The target is UPF0225 protein GA0070604_3322 from Actinomycetes.

Target sequence: MARRGAGRGAAEGASGACPCGTGRPYPDCCGPIHRGVSTAATAEALMRSRFSAFAVGDVDHLLRSWHSSTRPATLRLDPGLRWLRLEVLGSDRGGLFDTAGTVRFRAHYREAGRPGTLEEHSRFVREDGHWTYLDAVPDRP

Starting nanobody, numbered sequentially along the chain: QVQLQESGGGLVQAGGSLRLSCAASGNNSSYNDMGWYRQAPGKEREFVAAIYPLRALTYADSVKGRFTISRDNAKNTVYLQMNSLKPEDTAVYYCASRSGRYWGQGTQVTVSS

A model of the two together, with the target as the first chain:
């Protein structure tokens, strides 16, 4: 069951839209994925679920969805950041029938009361039938 | 190719501070999953700290609470702020991708007692 209220990240209200940017409430969007009731069908869906995990502080989901070859042993989220929403800027492959893909995105946050953004470009691959985060894209223009 | 260049090393007295920089240039300037490693004479290279997507972090136990890794995406630069330095921190410090594919040339840090 998705939890609401005290102790969660403050990226948005507990009953509000999911931080991942779909416009759906968290319990109807990324919550089931974090609880393990459903899985991300595409690389983009995985990226959205991972952003929501950053926003709500679900480190277990982050580690479970990390490719085994690149997974950190421990992970500390930055307590000074409040993740607000994800804006997907583009993707390459990563669909239902693909085994690899990339997602480029802009993450919106608030730090010390000030808004900010950061852009990242992430590579995803399937491992044992599930999408996982692999590493940053080493693009060449 | 990605090229990484460290700077900011030097000689410092025990208890002092240094800030290392790792400037990245080349074909891909996004530097999620970057790390700092160090190698003292006669020892194997060891992990120091890493930064991951959305500014998530990991530190070696030996530097936790004293070192801080950070990133400035506008400058394509990763930093290592080293406080409360000890002689045991003396080493060549390298920045590298976490995949191990790209490494800098290293910068010497020497902490004298």
């Amino acid at each position: 069951m998705a939890r609401r209220g005290a102790g969660r990240g403050a990226a948005e209200g507990a009953s509000g839209a999911c931080p991942c940017g779909t416009g759906r409430p968290y319990p109807d969007c990324c919550g089931p994925i974090h609880r393990g009731v459903s899985t991300a069908a595409t690389a983009e869906a995985l990226m959205r679920s991972r952003f929501s995990a950053f926003a709500v502080g679900d480190v277990d989901h982050l580690l479970r969805s990390w490719h085994s070859s690149t997974r950190p042993a421990t992970l500390r989220l930055d307590p000074g950041l409040r993740w607000l929403r994800l804006e997907v800027l583009g993707s390459d492959r990563g669909g239902l029938f693909d085994t690899a893909g990339t997602v480029r995105f802009r993450a919106h946050y608030r730090e010390a009361g000030r808004p900010g953004t950061l852009e990242e470009h992430s590579r995803f691959v399937r491992e044992d039938g599930h999408w996982t985060y692999l590493d940053a894209v080493p693009d060449r223009p | 190719q990605v090229q990484l260049q460290e700077s900011g090393g030097g000689l410092v007295q025990a208890g002092g501070s240094l800030r290392l920089s790792c400037a990245a240039s080349g074909n891909n300037s996004s530097y999620n999953d970057m790390g700092w490693y160090r190698q003292a004479p006669g020892k194997e290279r060891e992990f120091v700290a890493a930064i991951y997507p959305l500014r998530a972090l990991t530190y070696a136990d030996s530097v936790k609470g004293r070192f801080t890794i950070s990133r400035d995406n506008a400058k394509n630069t990763v930093y290592l702020q080293m406080n409360s330095l000890k002689p045991e921190d003396t080493a060549v410090y390298y920045c590298a991708s976490r995949s191990g594919r790209y490494w800098g040339q290293g910068t010497q840090v020497t902490v004298s007692s």

All structures and binding outcomes here are computational predictions, and none comes from an assay.

## Mutant 1: A56→M

The swap A56→M pushes predicted binding sharply downward. In the starting design, the binder's A56, in CDR2, rests against target L75. With methionine there, no reliable binding pose emerges, which suggests too little room for a long side chain. The starting sequence remains the working design.

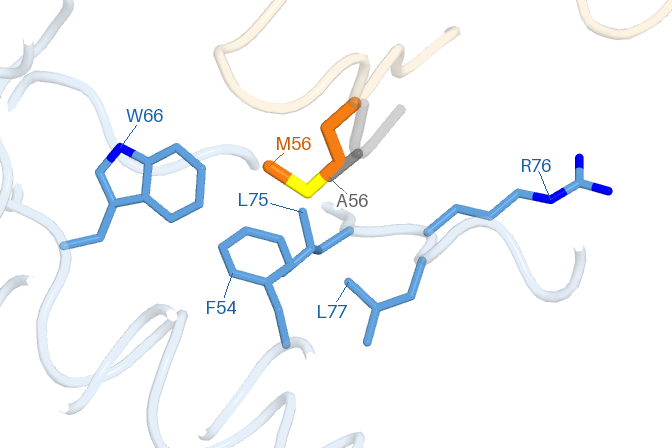
A56→M near target L75, R76 and L77, with the old side chain gray, the new one orange and target residues blue. The close-ups each come from a single predicted structure, whose polar contacts are dashed; the description keeps to bonds found in a majority of the models.

## Mutant 2: N28→T and Y52→F

Together, N28→T and Y52→F render the binder stickier in the prediction. In CDR1, T28 gives up asparagine's contacts with target P138 and D139. In CDR2, F52 keeps tyrosine's partners, target W66, P72 and L75, a nonpolar patch that may suit a ring without a hydroxyl. The pose also shifts, forming backbone hydrogen bonds to target W83 and D78 and losing bonds to Y133 and E120. Neither swap can be credited alone, and both enter the working design.

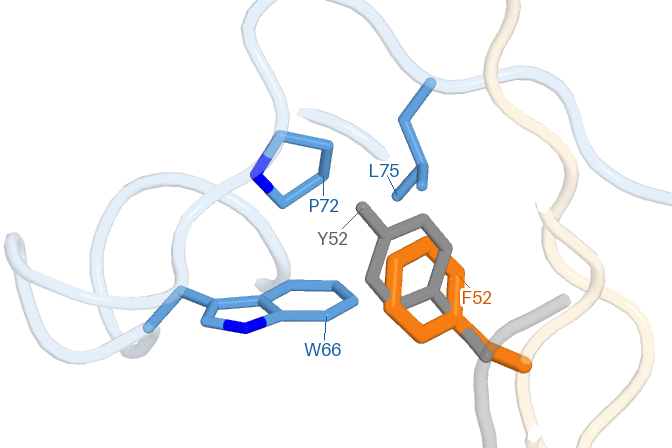
Y52→F beside target W66, P72 and L75.

## Mutant 3: T28→S and R101→V

Here is what T28→S and R101→V do: they leave predicted affinity about unchanged. S28 grazes target D139, where threonine had no lasting contact, while V101 in CDR3 loses arginine's contact with target P141. These contacts with the target's tail appear to matter little. Neither swap is kept.

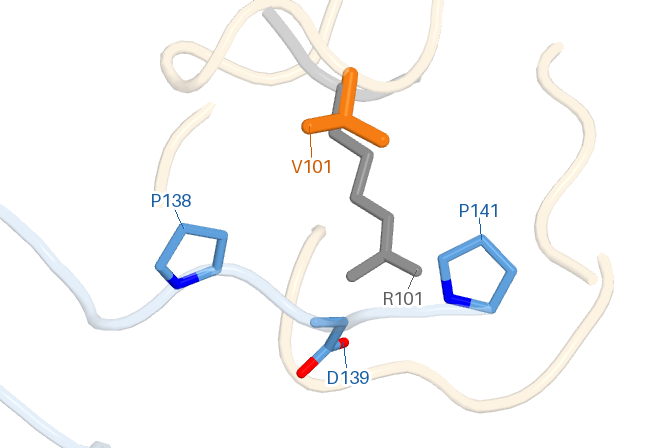
R101→V near target P138, D139 and P141.

## Mutant 4: S30→N and Y102→P

The sequence containing S30→N and Y102→P is predicted to bind more loosely. Both original residues brush target D139. N30 now hydrogen-bonds to it, but P102 loses touch, and the binder's L54 loses its backbone bond to target W83. Proline may distort CDR3, though the swaps are not separated. A new hydrogen bond does not guarantee a gain, and both are dropped.

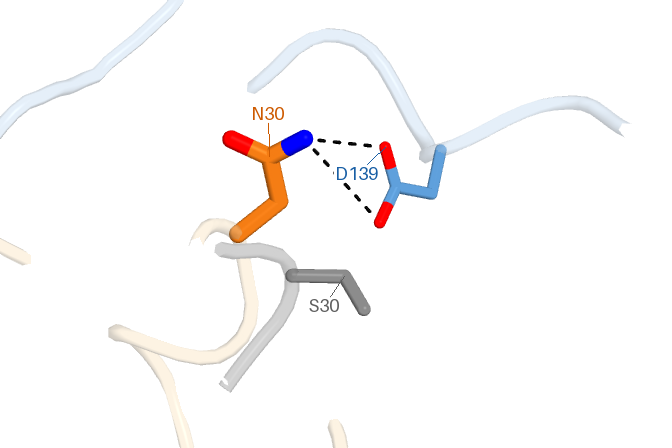
S30→N beside target D139.

## Mutant 5: L54→A

L54→A drives predicted binding steeply down. The binder's L54, in CDR2, sits in an aromatic pocket formed by target F51, F54, W83 and F105. Alanine reaches only F54 and W83 of these, and the backbone bond to W83 disappears. New contacts elsewhere do not compensate, probably because a methyl group leaves the pocket underfilled. Leucine stays.

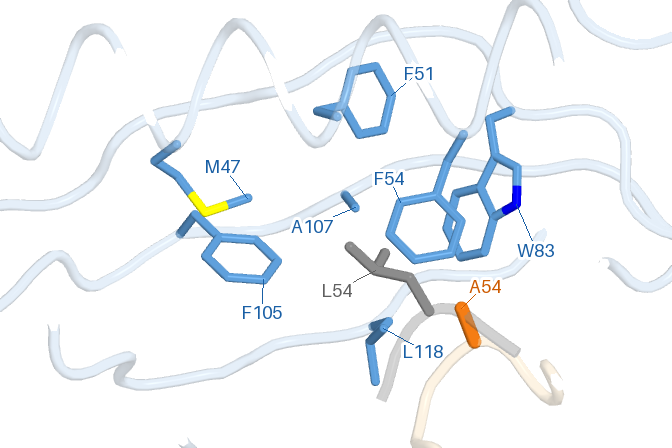
L54→A among target F51, F54, W83 and F105.

## Mutant 6: L54→F and L57→T

L54→F and L57→T make the modelled binder stickier. The binder's new F54 lacks the backbone bond to target W83, but keeps leucine's packing partners and also reaches target M47, A107 and L118. T57 preserves leucine's backbone hydrogen bond to target R76, and the neighboring T58 gains a bond to target T74. Fuller packing of the pocket would fit the alanine result, although threonine may contribute too. Both swaps join the working design.

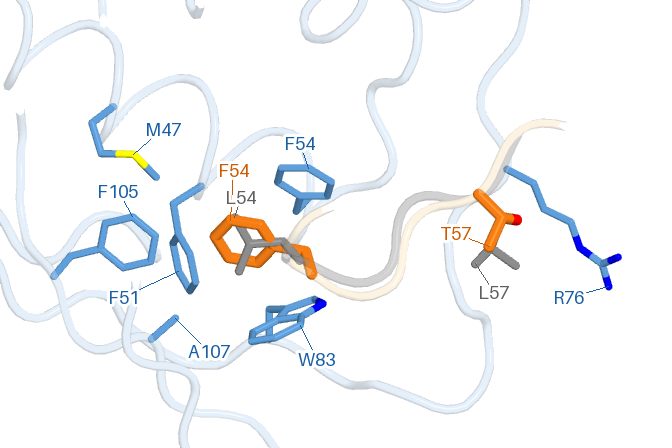
L54→F and L57→T with target M47, F51, F54, R76, W83, F105 and A107.

## Mutant 7: S30→L and P53→F

With S30→L and P53→F, predicted affinity holds about level. L30 loses serine's faint contacts with the target. Proline 53 lies against target E120, and phenylalanine extends to F105, L118 and E119 as well. However, the binder's F54 loses target A107 and L118, so the adjacent rings may be competing for space. The working design stands.

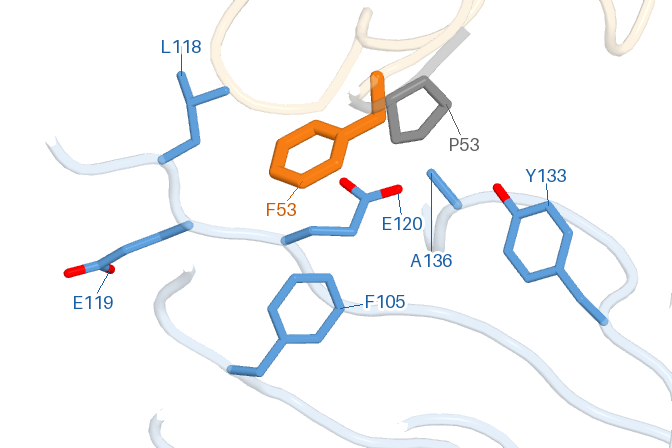
P53→F near target F105, L118, E119 and E120.

## Mutant 8: S29→Y

The sequence containing S29→Y is expected to bind about as tightly as the working design. This CDR1 position trades glancing contacts with target P138 and D139 for equally light ones with R104, E119 and E120. The ring seems to find nowhere to settle, and it is not adopted.

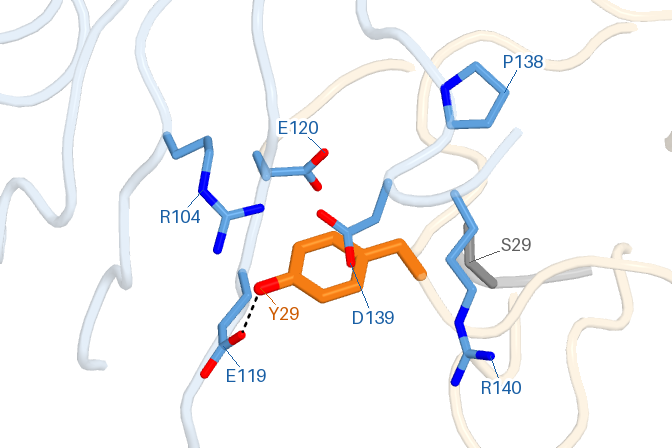
S29→Y near target R104, E119, E120, P138 and D139.

## Mutant 9: D33→L and T58→L

D33→L and T58→L send predicted binding far lower, leaving no dependable pose. The binder's D33 only skims target D135 and A136, whereas its T58 rests on target P72 and hydrogen-bonds to T74, including its backbone. Leucine has no hydroxyl for such bonding, making position 58 a plausible cause, though either swap could be responsible. Both are discarded.

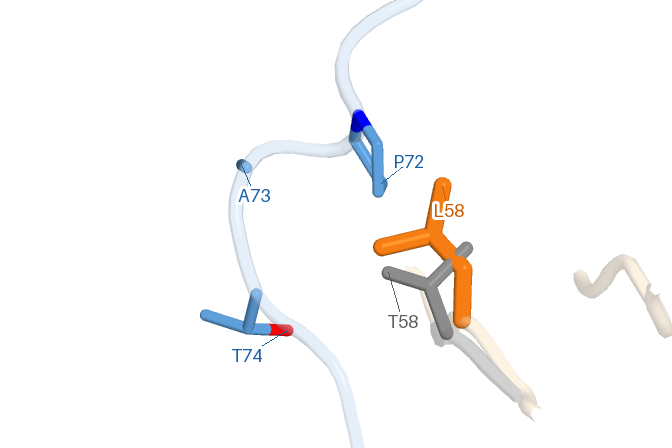
T58→L near target P72, A73 and T74, with the mutant overlaid on the earlier design's pose.

## Mutant 10: F52→S and A56→Y

F52→S and A56→Y render the binder far less sticky in the model, again without a credible pose. Serine removes the ring lying against target W66, P72 and L75. Tyrosine adds bulk where alanine meets target L75, as methionine did earlier. Lost packing, crowding or both could explain the result. Neither swap is retained.

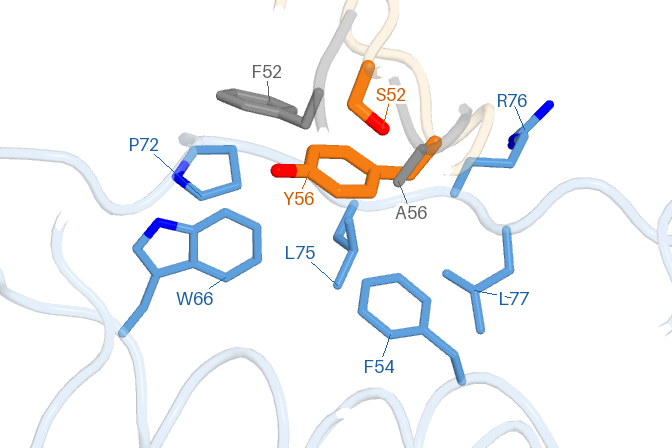
F52→S and A56→Y near target W66, P72, L75, R76 and L77.

## Mutant 11: N32→K

Here is what N32→K does to this binder: it raises predicted affinity. In CDR1, asparagine lies against target E120 and hydrogen-bonds to it, while lysine merely brushes target A136. The contacts do not explain the gain. A positive charge might suit the acidic target residues nearby, but no salt bridge appears. K32 enters the working design.

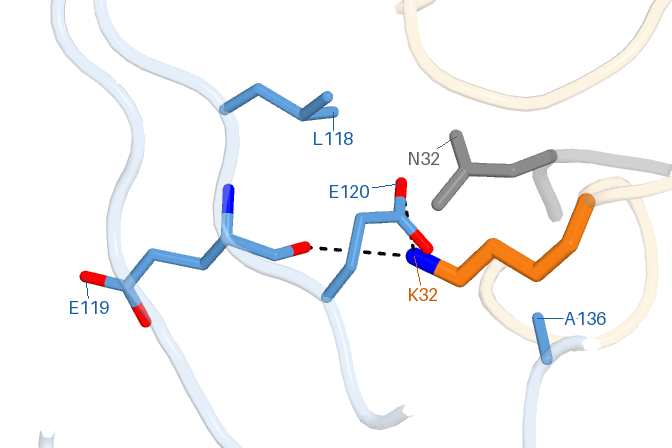
N32→K near target L118, E119, E120 and A136.

## Mutant 12: N27→H and F52→I

The sequence containing N27→H and F52→I is predicted to bind much more loosely. H27 rests on target P141, replacing light contacts with D139 and R140. I52 still meets target W66, P72 and L75, but the binder's P53 moves from target E120 to Y133, and its F54 loses target L118. A branched side chain may seat the loop less well than a flat ring, although histidine's part is unresolved. Both swaps are set aside.

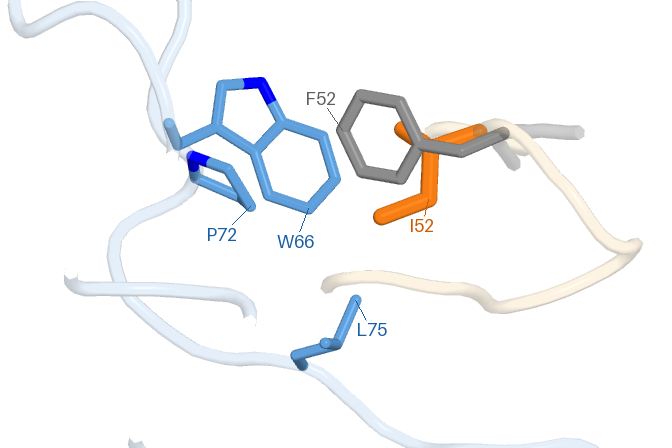
F52→I beside target W66, P72 and L75.

## Mutant 13: D33→S and P53→S

Basically, D33→S and P53→S move predicted binding neither way. S33 loses aspartate's faint contacts with target Y133, D135 and A136. S53 turns proline's packing on target E120 into a hydrogen bond and also touches L118. A gain could be masking a loss, or both could be neutral. The working design is unchanged.

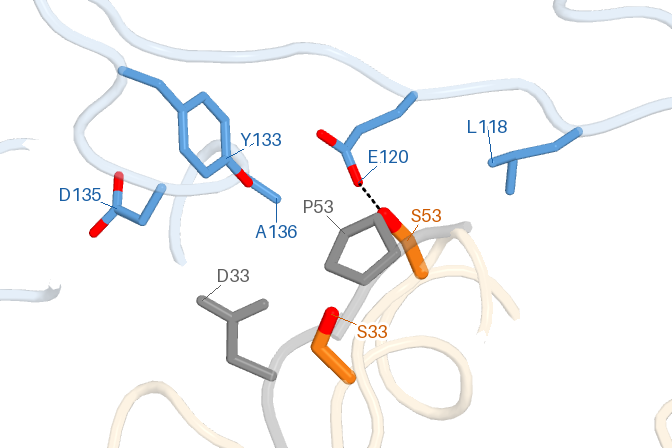
D33→S and P53→S near target L118, E120, Y133, D135 and A136.

## Mutant 14: P53→S

Alone, P53→S leaves the modelled binder about as sticky as before. Serine again bonds to target E120 and touches L118, while the binder's F54 loses target M47. The new bond may only repay the cost of shedding water or of losing proline's rigidity. By comparison with the previous mutant, D33→S also looks neutral. Proline stays.

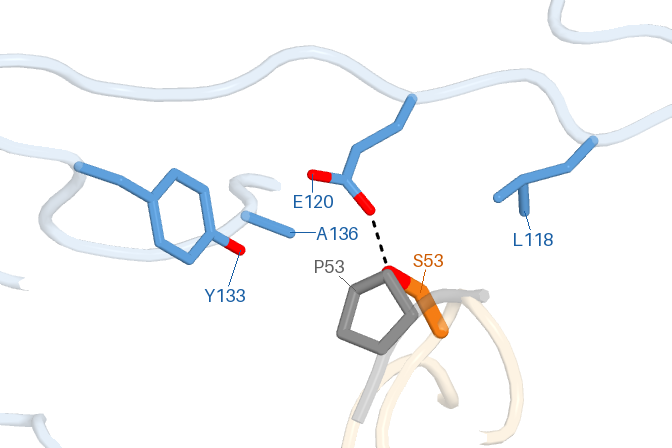
P53→S beside target L118 and E120.

## Mutant 15: S29→D and D33→S

S29→D and D33→S keep predicted affinity roughly where it is. D29 grazes target D139, where serine made no stable contact, and S33 again loses touch with the target. Moving a negative charge between these peripheral CDR1 positions seems to matter little, and neither swap is carried forward.

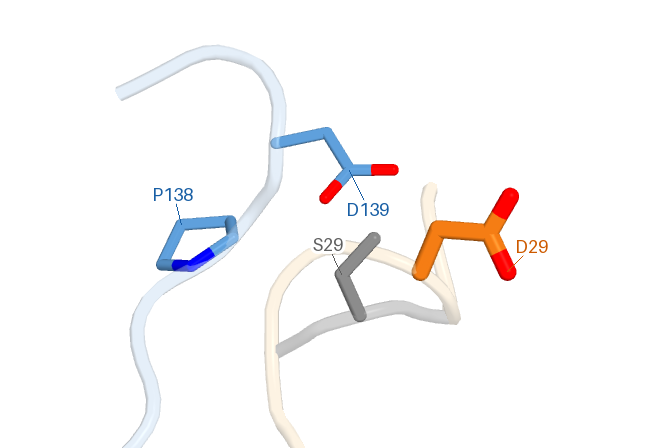
S29→D near target P138 and D139.

## Mutant 16: S30→A

The sequence containing S30→A is predicted to bind with much the same tightness. Alanine settles against target P138, which serine only brushes. A methyl group suits proline's nonpolar ring, but the contact is probably too small to count. Serine is retained.

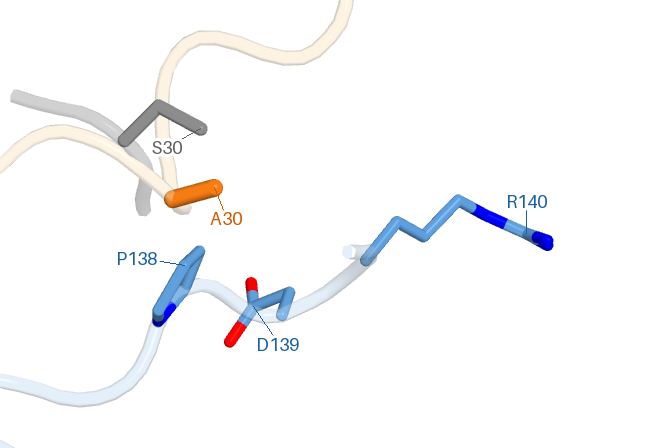
S30→A near target P138, D139 and R140.

## Mutant 17: S29→Y and T58→L

S29→Y and T58→L push predicted binding sharply downward. Y29 skims target P138 and D139, where serine had no steady partner. L58 still touches target T74, but loses threonine's hydrogen bonds to it and its contact with P72. Since S29→Y was neutral in an earlier working design, and both mutants carrying T58→L fall steeply, the loss of threonine is the likelier cause. Neither swap is kept.

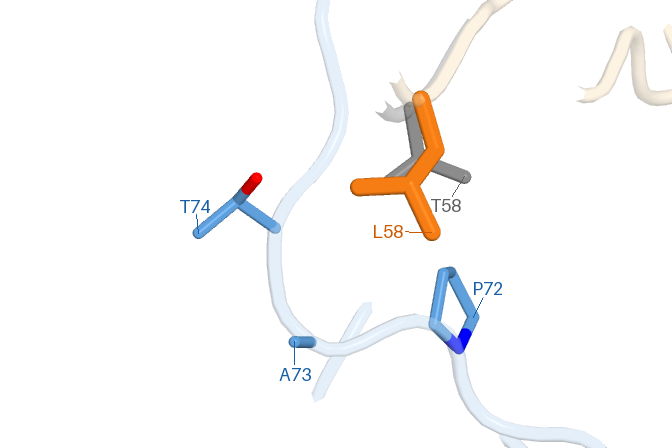
T58→L beside target P72, A73 and T74.

## What the target wants

The best design is mutant 11, which carries N28→T, N32→K, Y52→F, L54→F and L57→T. It is predicted to bind far better than the starting nanobody, with a confidently modelled interface.

Final sequence: QVQLQESGGGLVQAGGSLRLSCAASGNTSSYKDMGWYRQAPGKEREFVAAIFPFRATTYADSVKGRFTISRDNAKNTVYLQMNSLKPEDTAVYYCASRSGRYWGQGTQVTVSS

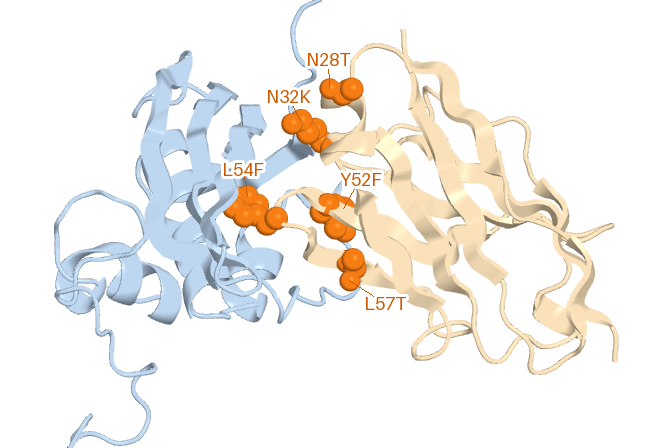
The whole final complex, with the target pale blue, the binder pale orange and side chains that differ from the start shown as orange spheres.

The predictions favor an interface carried by CDR2. Binder position 54 wants a large hydrophobic side chain, with phenylalanine the best tried, in the pocket around target F51, F54, W83 and F105. Position 52 appears to prefer an aromatic ring against target W66, P72 and L75. Position 56 is best left as a small alanine beside target L75, and position 58 as a threonine that hydrogen-bonds to target T74. Binder T57 pairs with target R76 through its backbone. Binder R55 forms salt bridges with target D78 and E111, though no swap tests its importance.

Outside this loop, the predictions favor lysine over asparagine at binder position 32, for unclear reasons. Position 53 and most CDR1 positions tried tolerate change, and extra contacts there or with the target's tail bring no evident gain. The swaps to avoid are those that shrink 54, enlarge 56, remove the ring at 52 or replace the threonine at 58 with a nonpolar residue.